# Designing a minibinder against IalB

The starting design is an 82-residue minibinder with three helices, the first of which lies across the strands of invasion protein IalB from Aminobacter sp. AP02. All structures and binding outcomes here come from computation rather than measurement.

Target: MIFGVAGQANAQDVTPSALSETYGDWIVQCVNAAAPKQQEQEPATKRICQVSQSLAQGNSNQRILMIVFEDTAKDKQPLAGTVIAPFGIDLQSGLALRIKDDVYAKAAYKTCLPQGCVAPVAVDAKFEAALRANEKLTVAMTASDTGAPVTLDVSLKGLAQSLDRLKKLAAAGG

Starting binder: SQAERDNRKLEELMRQLLLFKSLAQSIDMSDEQVQQFLQVAEEYKRRALKYAQSEEQREAVRENYRQVQRAAEESAERYRQQ

This is the structural model for those sequences.
């Protein structure tokens, strides 16, 4: 679904309310955040953007996983992730993010929402490079009832393009 | 400065509202689940308005929340169609 400039022929009074672009299996979404006023060099418009993929189905008899990446505007760690994990996992064990046989991040769950349990993930430069260079990310969790490993595979198709777009769009306000 | 810290907090809260929109788009929720979902999202809106420094920023927060509401309503419609 795309709602770019589907409105008027003229640009007067047009205020973009949302942007949604798809790259492979990833969706870039943005909202207008409005820049802080008048530090001489401030751009007039700022966007907040996220790249996401969901492994969910509608009838709720399947587990829901969502993974989100966003720009932090921090020089040392410019990218951050969030995993929304399905219920039924062992919270104490956290989760791991793997590409092939390598673990690139481990995360603790921070809180649970009615839609799943939230794990913030730090994405360093090594992990970002691997995300851009590979086709599959594995989210490894632990089942609460059995202690058995639970893994879900996430396609990385289009993620590199999505991350490039994310950084370009998010930088407009700074 | 305090203004810079408040703006960073505002942006963090707006990122959470965008996350709520994406969650609602990714899952089909009953009307009861939507009610609980929006109760949480509305608290994020309220906190974001506290840190907004201009009317333009306040309107951006309100519009962001309206998008969450629309996504949640569409989620409920998908749920009912199953």

Helix 1 runs from the target's K46 and I48, past Q29 and Q50, to M66 and I84. The following loop and helix 2 meet the target's Q115, while helix 3 rests on its V31, A33 and A34. Each step edits the binder and is compared with the reference, the best design so far.

## Along helix 1

What follows from S26N and Q82Y, when S26 grazes the target's S54 and M66 and Q82 has no lasting contact? The pair is predicted to be damaging. N26 hydrogen-bonds to the target's S54 and Y82 finds no partner, so the contacts leave the loss unexplained.

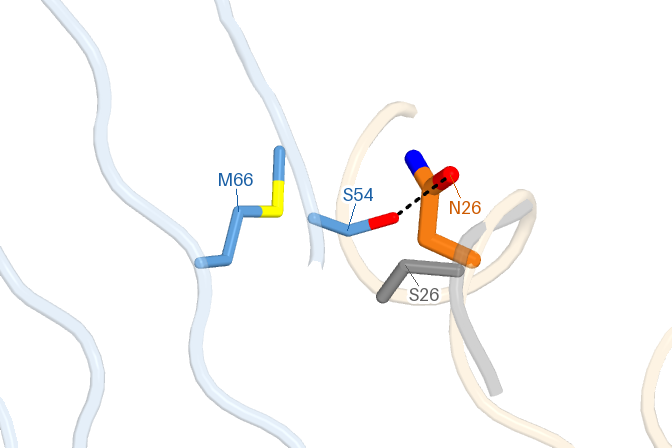
S26N beside target S54 and M66, with the old side chain gray, the new one orange and target residues blue. The close-ups each come from a single predicted structure, whose polar contacts are dashed; the text counts only contacts that most of the models share.

Binder E11 meets the target's I48 and forms a salt bridge with K46, R15 lies against I48 and E70, and F20 brushes L113. How do E11D, R15M and F20I fare? They are predicted to be severely damaging. D11 keeps the salt bridge but loses its packing, M15 loses the hydrogen bond to the target's Q50, and I20 makes no lasting contact. A shorter acid and a missing positive charge near E70 may both contribute.

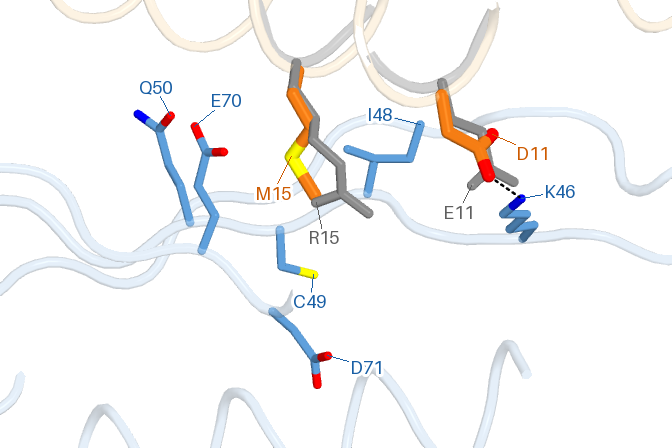
R15M and E11D near target K46, I48, Q50 and E70.

What about R15G, L19F and Q57E, where L19 skims the target's Q50, M66 and V68, and Q57 rests on A34? Again the set is predicted to be very damaging. F19 reaches the target's I84 and L113, and E57 stays on A34, but G15 retains only the backbone hydrogen bond to Q50. Lost packing and glycine's poor fit in helices are plausible causes.

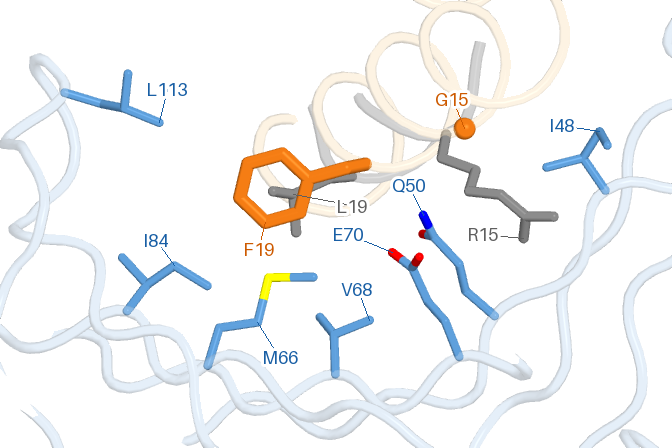
L19F and R15G near target I48, Q50, E70, I84 and L113.

Binder K21 hydrogen-bonds to the target's Q29, so what does K21I do? This edit is predicted to be tolerated, with no real change, and the reference stays. I21 only grazes Q29, and binder S22 and Q25 lose their bonds to it too. New contacts, including binder L19 on target I84, may compensate.

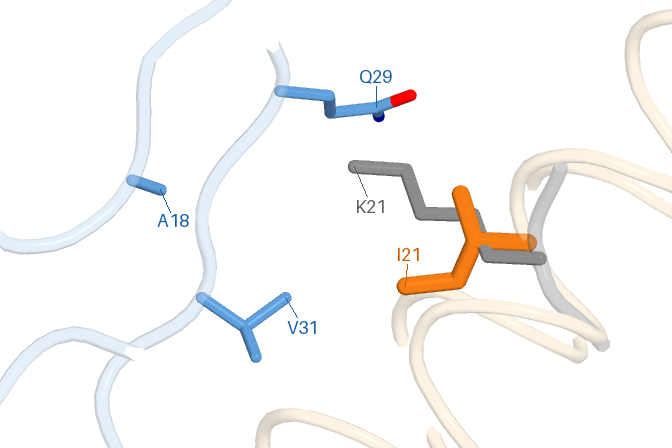
K21I near target Q29 and V31.

L23 sits on the target's M66 and I84. What happens when L23Y joins E11A, at the residue paired with K46? The combination is predicted to be damaging. Y23 trades I84 for the target's I64 and Q115, while A11 gives up the salt bridge, a possible source of the loss.

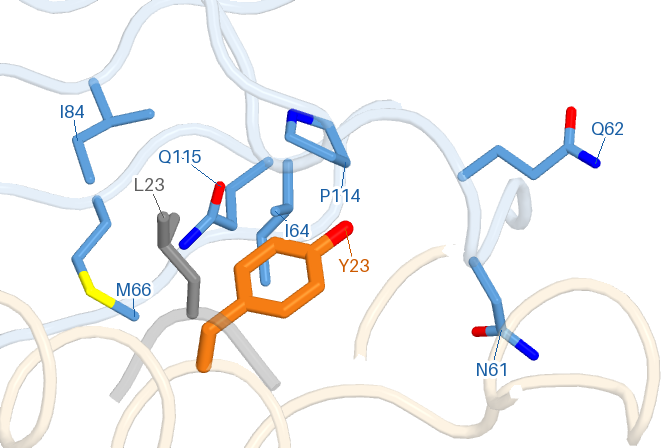
L23Y among target I64, M66, I84 and Q115.

And L23K alone, on that same hydrophobic patch? The lysine is predicted to be tolerated, though it does not replace the reference. The pose shifts, and K23 lies on the target's M66 while hydrogen-bonding to the Q115 backbone. Its long carbon chain probably stands in for some of leucine's packing.

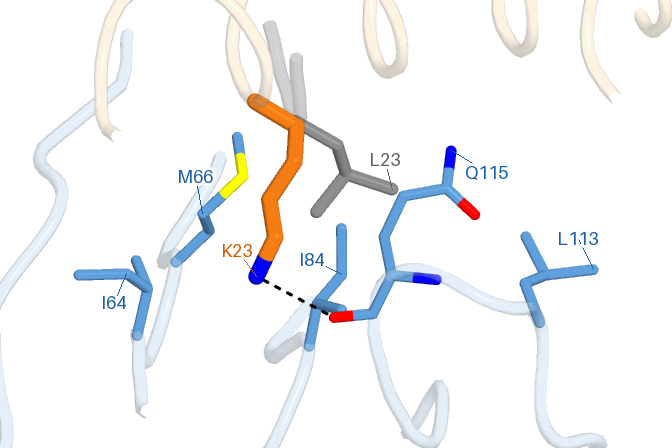
L23K near target M66, I84 and Q115.

## Around target Q29 to K37

What if K21S and Q57M replace the binder residues touching the target's Q29 and A34? Together they are predicted to be highly damaging. The binder adopts another pose, with S21 unengaged and M57 on the target's F87, C112, L113 and P114. The exposed methionine may favor this other patch, but neither edit is tested alone.

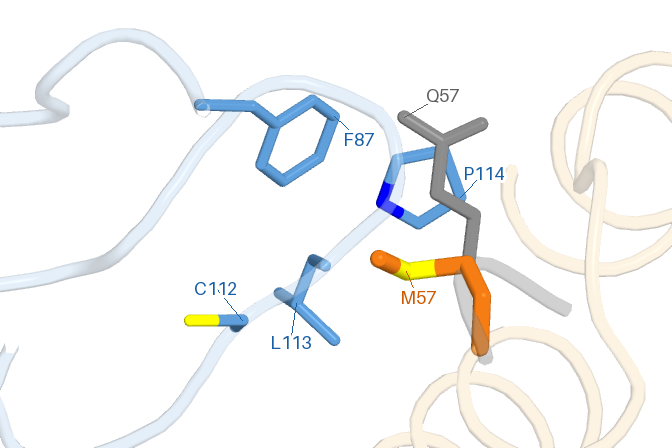
Q57M near target F87, C112, L113 and P114, with the old binder laid onto the new pose.

L18 nestles among the target's Q29, V31, I48, C49 and Q50, and I27 touches Q115. How do L18A and I27L turn out? The pair is predicted to be severely damaging, and the binder can no longer be placed reliably. Alanine probably leaves too much of leucine's space empty.

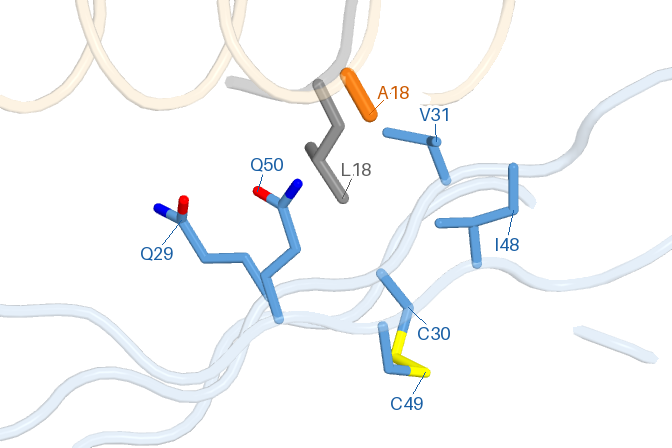
L18A among target Q29, V31, I48, C49 and Q50.

Binder L10 has no regular partner, M14 covers the target's A33 and I48, and binder S54 grazes K37. What comes of L10Y, M14I and S54T? This trio is predicted to be advantageous and becomes the reference. Y10 reaches the target's A33, I14 keeps methionine's partners, and T54 settles on K37. Fuller coverage of this target loop may explain the gain, though no single edit can claim it.

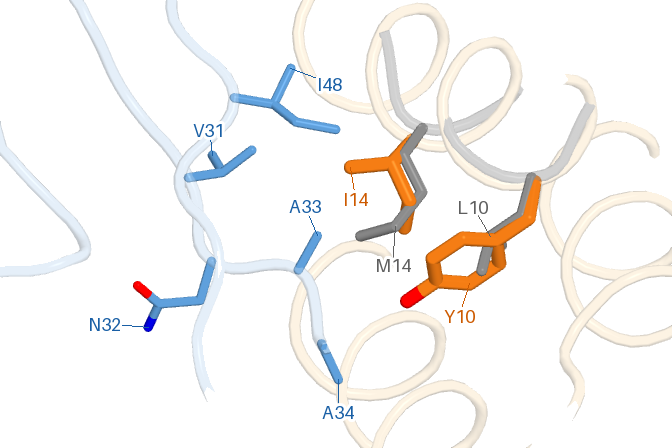
M14I and L10Y near target A33 and I48.

What of L18V and T54I, with L18 on the target's Q29, V31, C49 and Q50, and T54 on K37? They are predicted to be very damaging, leaving no trustworthy pose. Valine is shorter and less suited to a helix than leucine, although I54 may share the blame.

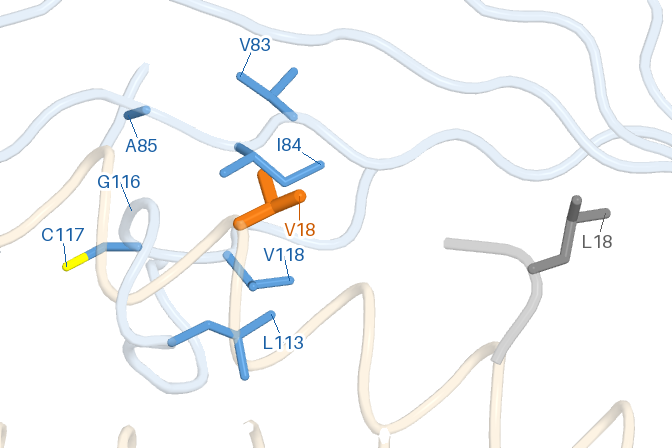
L18V with target I84, A85, L113 and V118, the variant laid onto the earlier design's pose.

Binder N64 touches the target's V31 and hydrogen-bonds to the N32 backbone. How does N64P fare? It is predicted to be damaging. P64 keeps V31 but loses the hydrogen bond, and binder R15 ends up near the like-charged target K46. Proline probably distorts helix 3 as well.

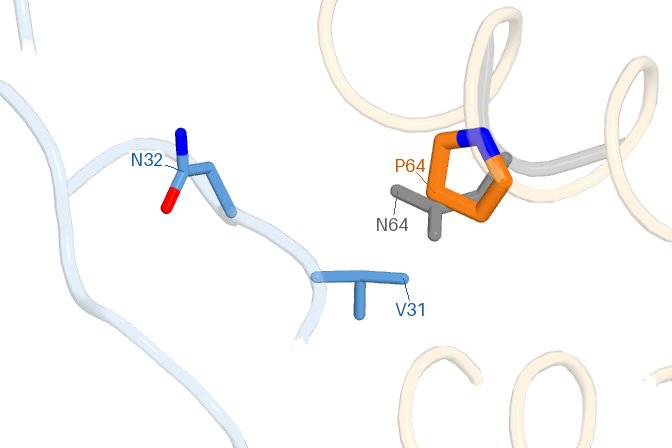
N64P beside target V31 and N32.

N7 rests on the target's P36, so what does N7F bring? The larger side chain is predicted to be strongly damaging. F7 touches the target's A35 as well as P36, but binder E11 loses I48, and L18 and K21 lose Q29. The ring may lever helix 1 out of its seat.

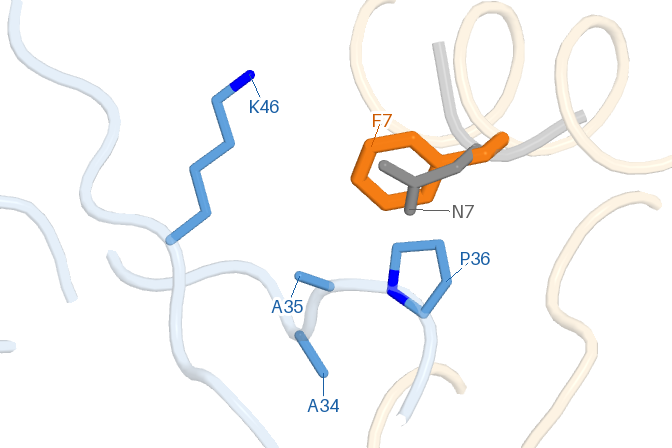
N7F near target A35 and P36.

## Helix 1 and its flanks

Back among the target's Q29, V31, C49 and Q50, what does L18K do alone? It is predicted to be severely damaging, with no dependable pose. Burying a charge here is probably costly, and together with the alanine and valine variants this points to a need for leucine's size and nonpolar character.

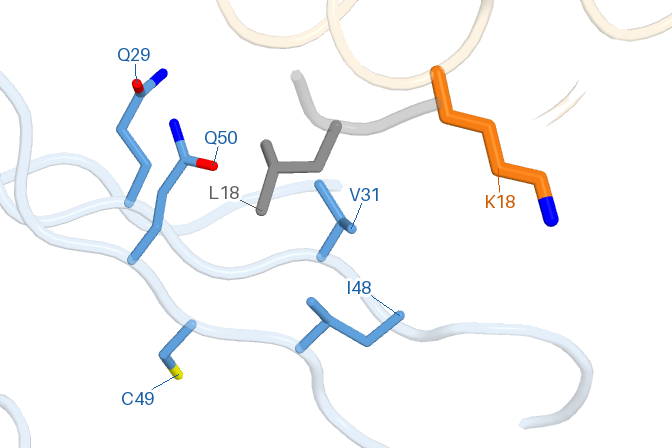
L18K among target Q29, V31, I48, C49 and Q50.

In the reference, F20 lies against the target's L113. What is the effect of F20L? The edit is predicted to be advantageous and is carried forward. L20 only brushes L113, while binder L19 gains the target's M66. Removing the ring may let the helix settle, although the isoleucine tried earlier, alongside other edits, showed no such benefit.

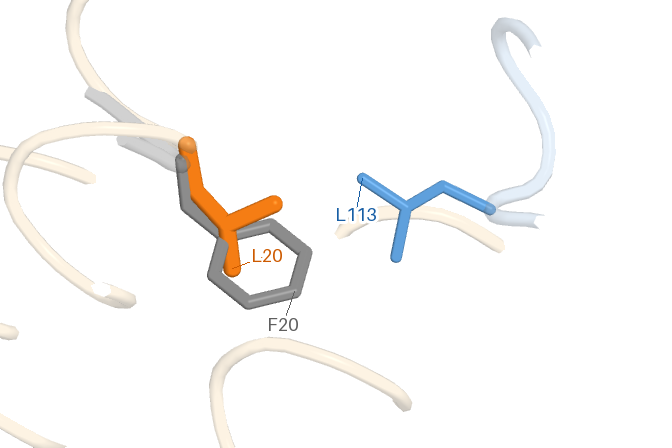
F20L beside target L113.

Y10 touches the target's A33 and hydrogen-bonds to its backbone, while K21 bonds to Q29. How do Y10R and K21I fare together? They are predicted to be advantageous, giving a new reference. R10 hydrogen-bonds to the target backbone at A33 and A34, and I21 again gives up the Q29 bond. Arginine suits exposed backbone carbonyls and may supply the gain, but K21I was neutral only in an earlier design, so the credit is uncertain.

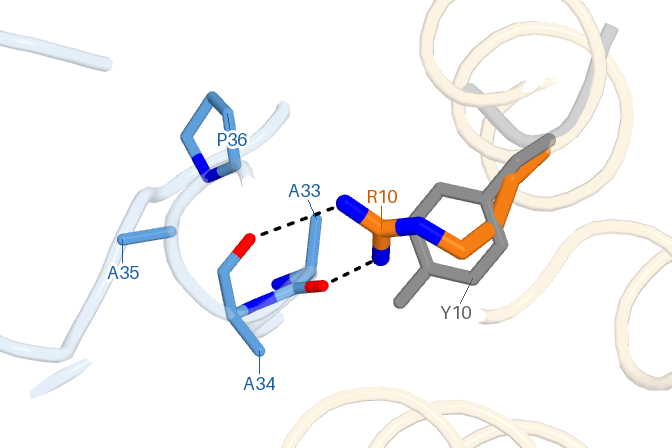
Y10R beside target A33 and A34.

I14 covers the target's A33 and I48, S26 hydrogen-bonds to its S54, and Y44 skims L113. What follows from I14L, S26H and Y44F? The set is predicted to be heavily damaging. L14 keeps the same partners, H26 adds the target's S52 and M66, and F44 loses touch, while binder L19 loses its backbone bond to Q50. Histidine may crowd the site, but the cause is not isolated.

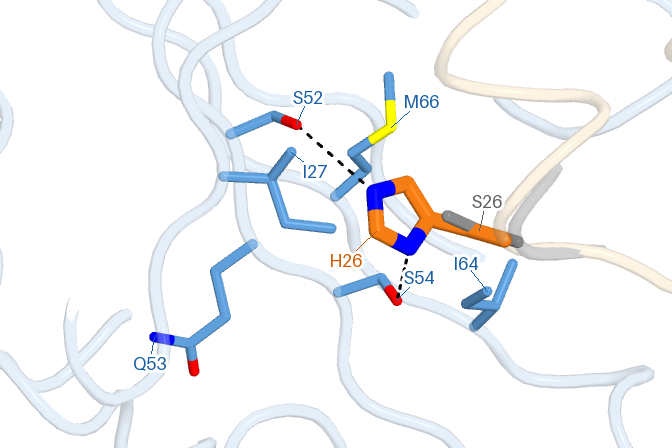
S26H near target S52, S54 and M66.

## What the target wants

The best design carries L10R, M14I, F20L, K21I and S54T. Its modelled interface is confident, and it is predicted to bind far better than the start.

Final binder: SQAERDNRKREELIRQLLLLISLAQSIDMSDEQVQQFLQVAEEYKRRALKYAQTEEQREAVRENYRQVQRAAEESAERYRQQ

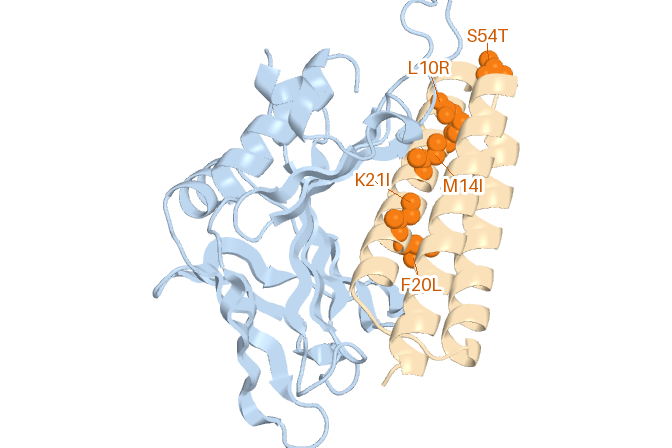
The final complex, with the target pale blue, the binder pale orange and side chains that differ from the start as orange spheres.

The predictions favor an interface built on helix 1, with leucine at binder position 18 among the target's Q29, V31, I48 and Q50. They favor keeping E11 and R15 opposite the target's K46 and E70, isoleucine at 14 over I48, and leucine over phenylalanine at 20. Leucines at 19 and 23 cover the target's M66 and I84, though 23 also accepts lysine, and position 21 can do without its hydrogen bond.

Around the target's N32 to K37, the favored design pairs polar side chains R10, Q57 and N64 with the backbone and sets T54 against K37. The predictions argue against a charge at 18, a bulky ring at 7 and proline at 64. Less certainly, because other edits came along, they also disfavor shrinking 11, 15 or 18 and enlarging S26.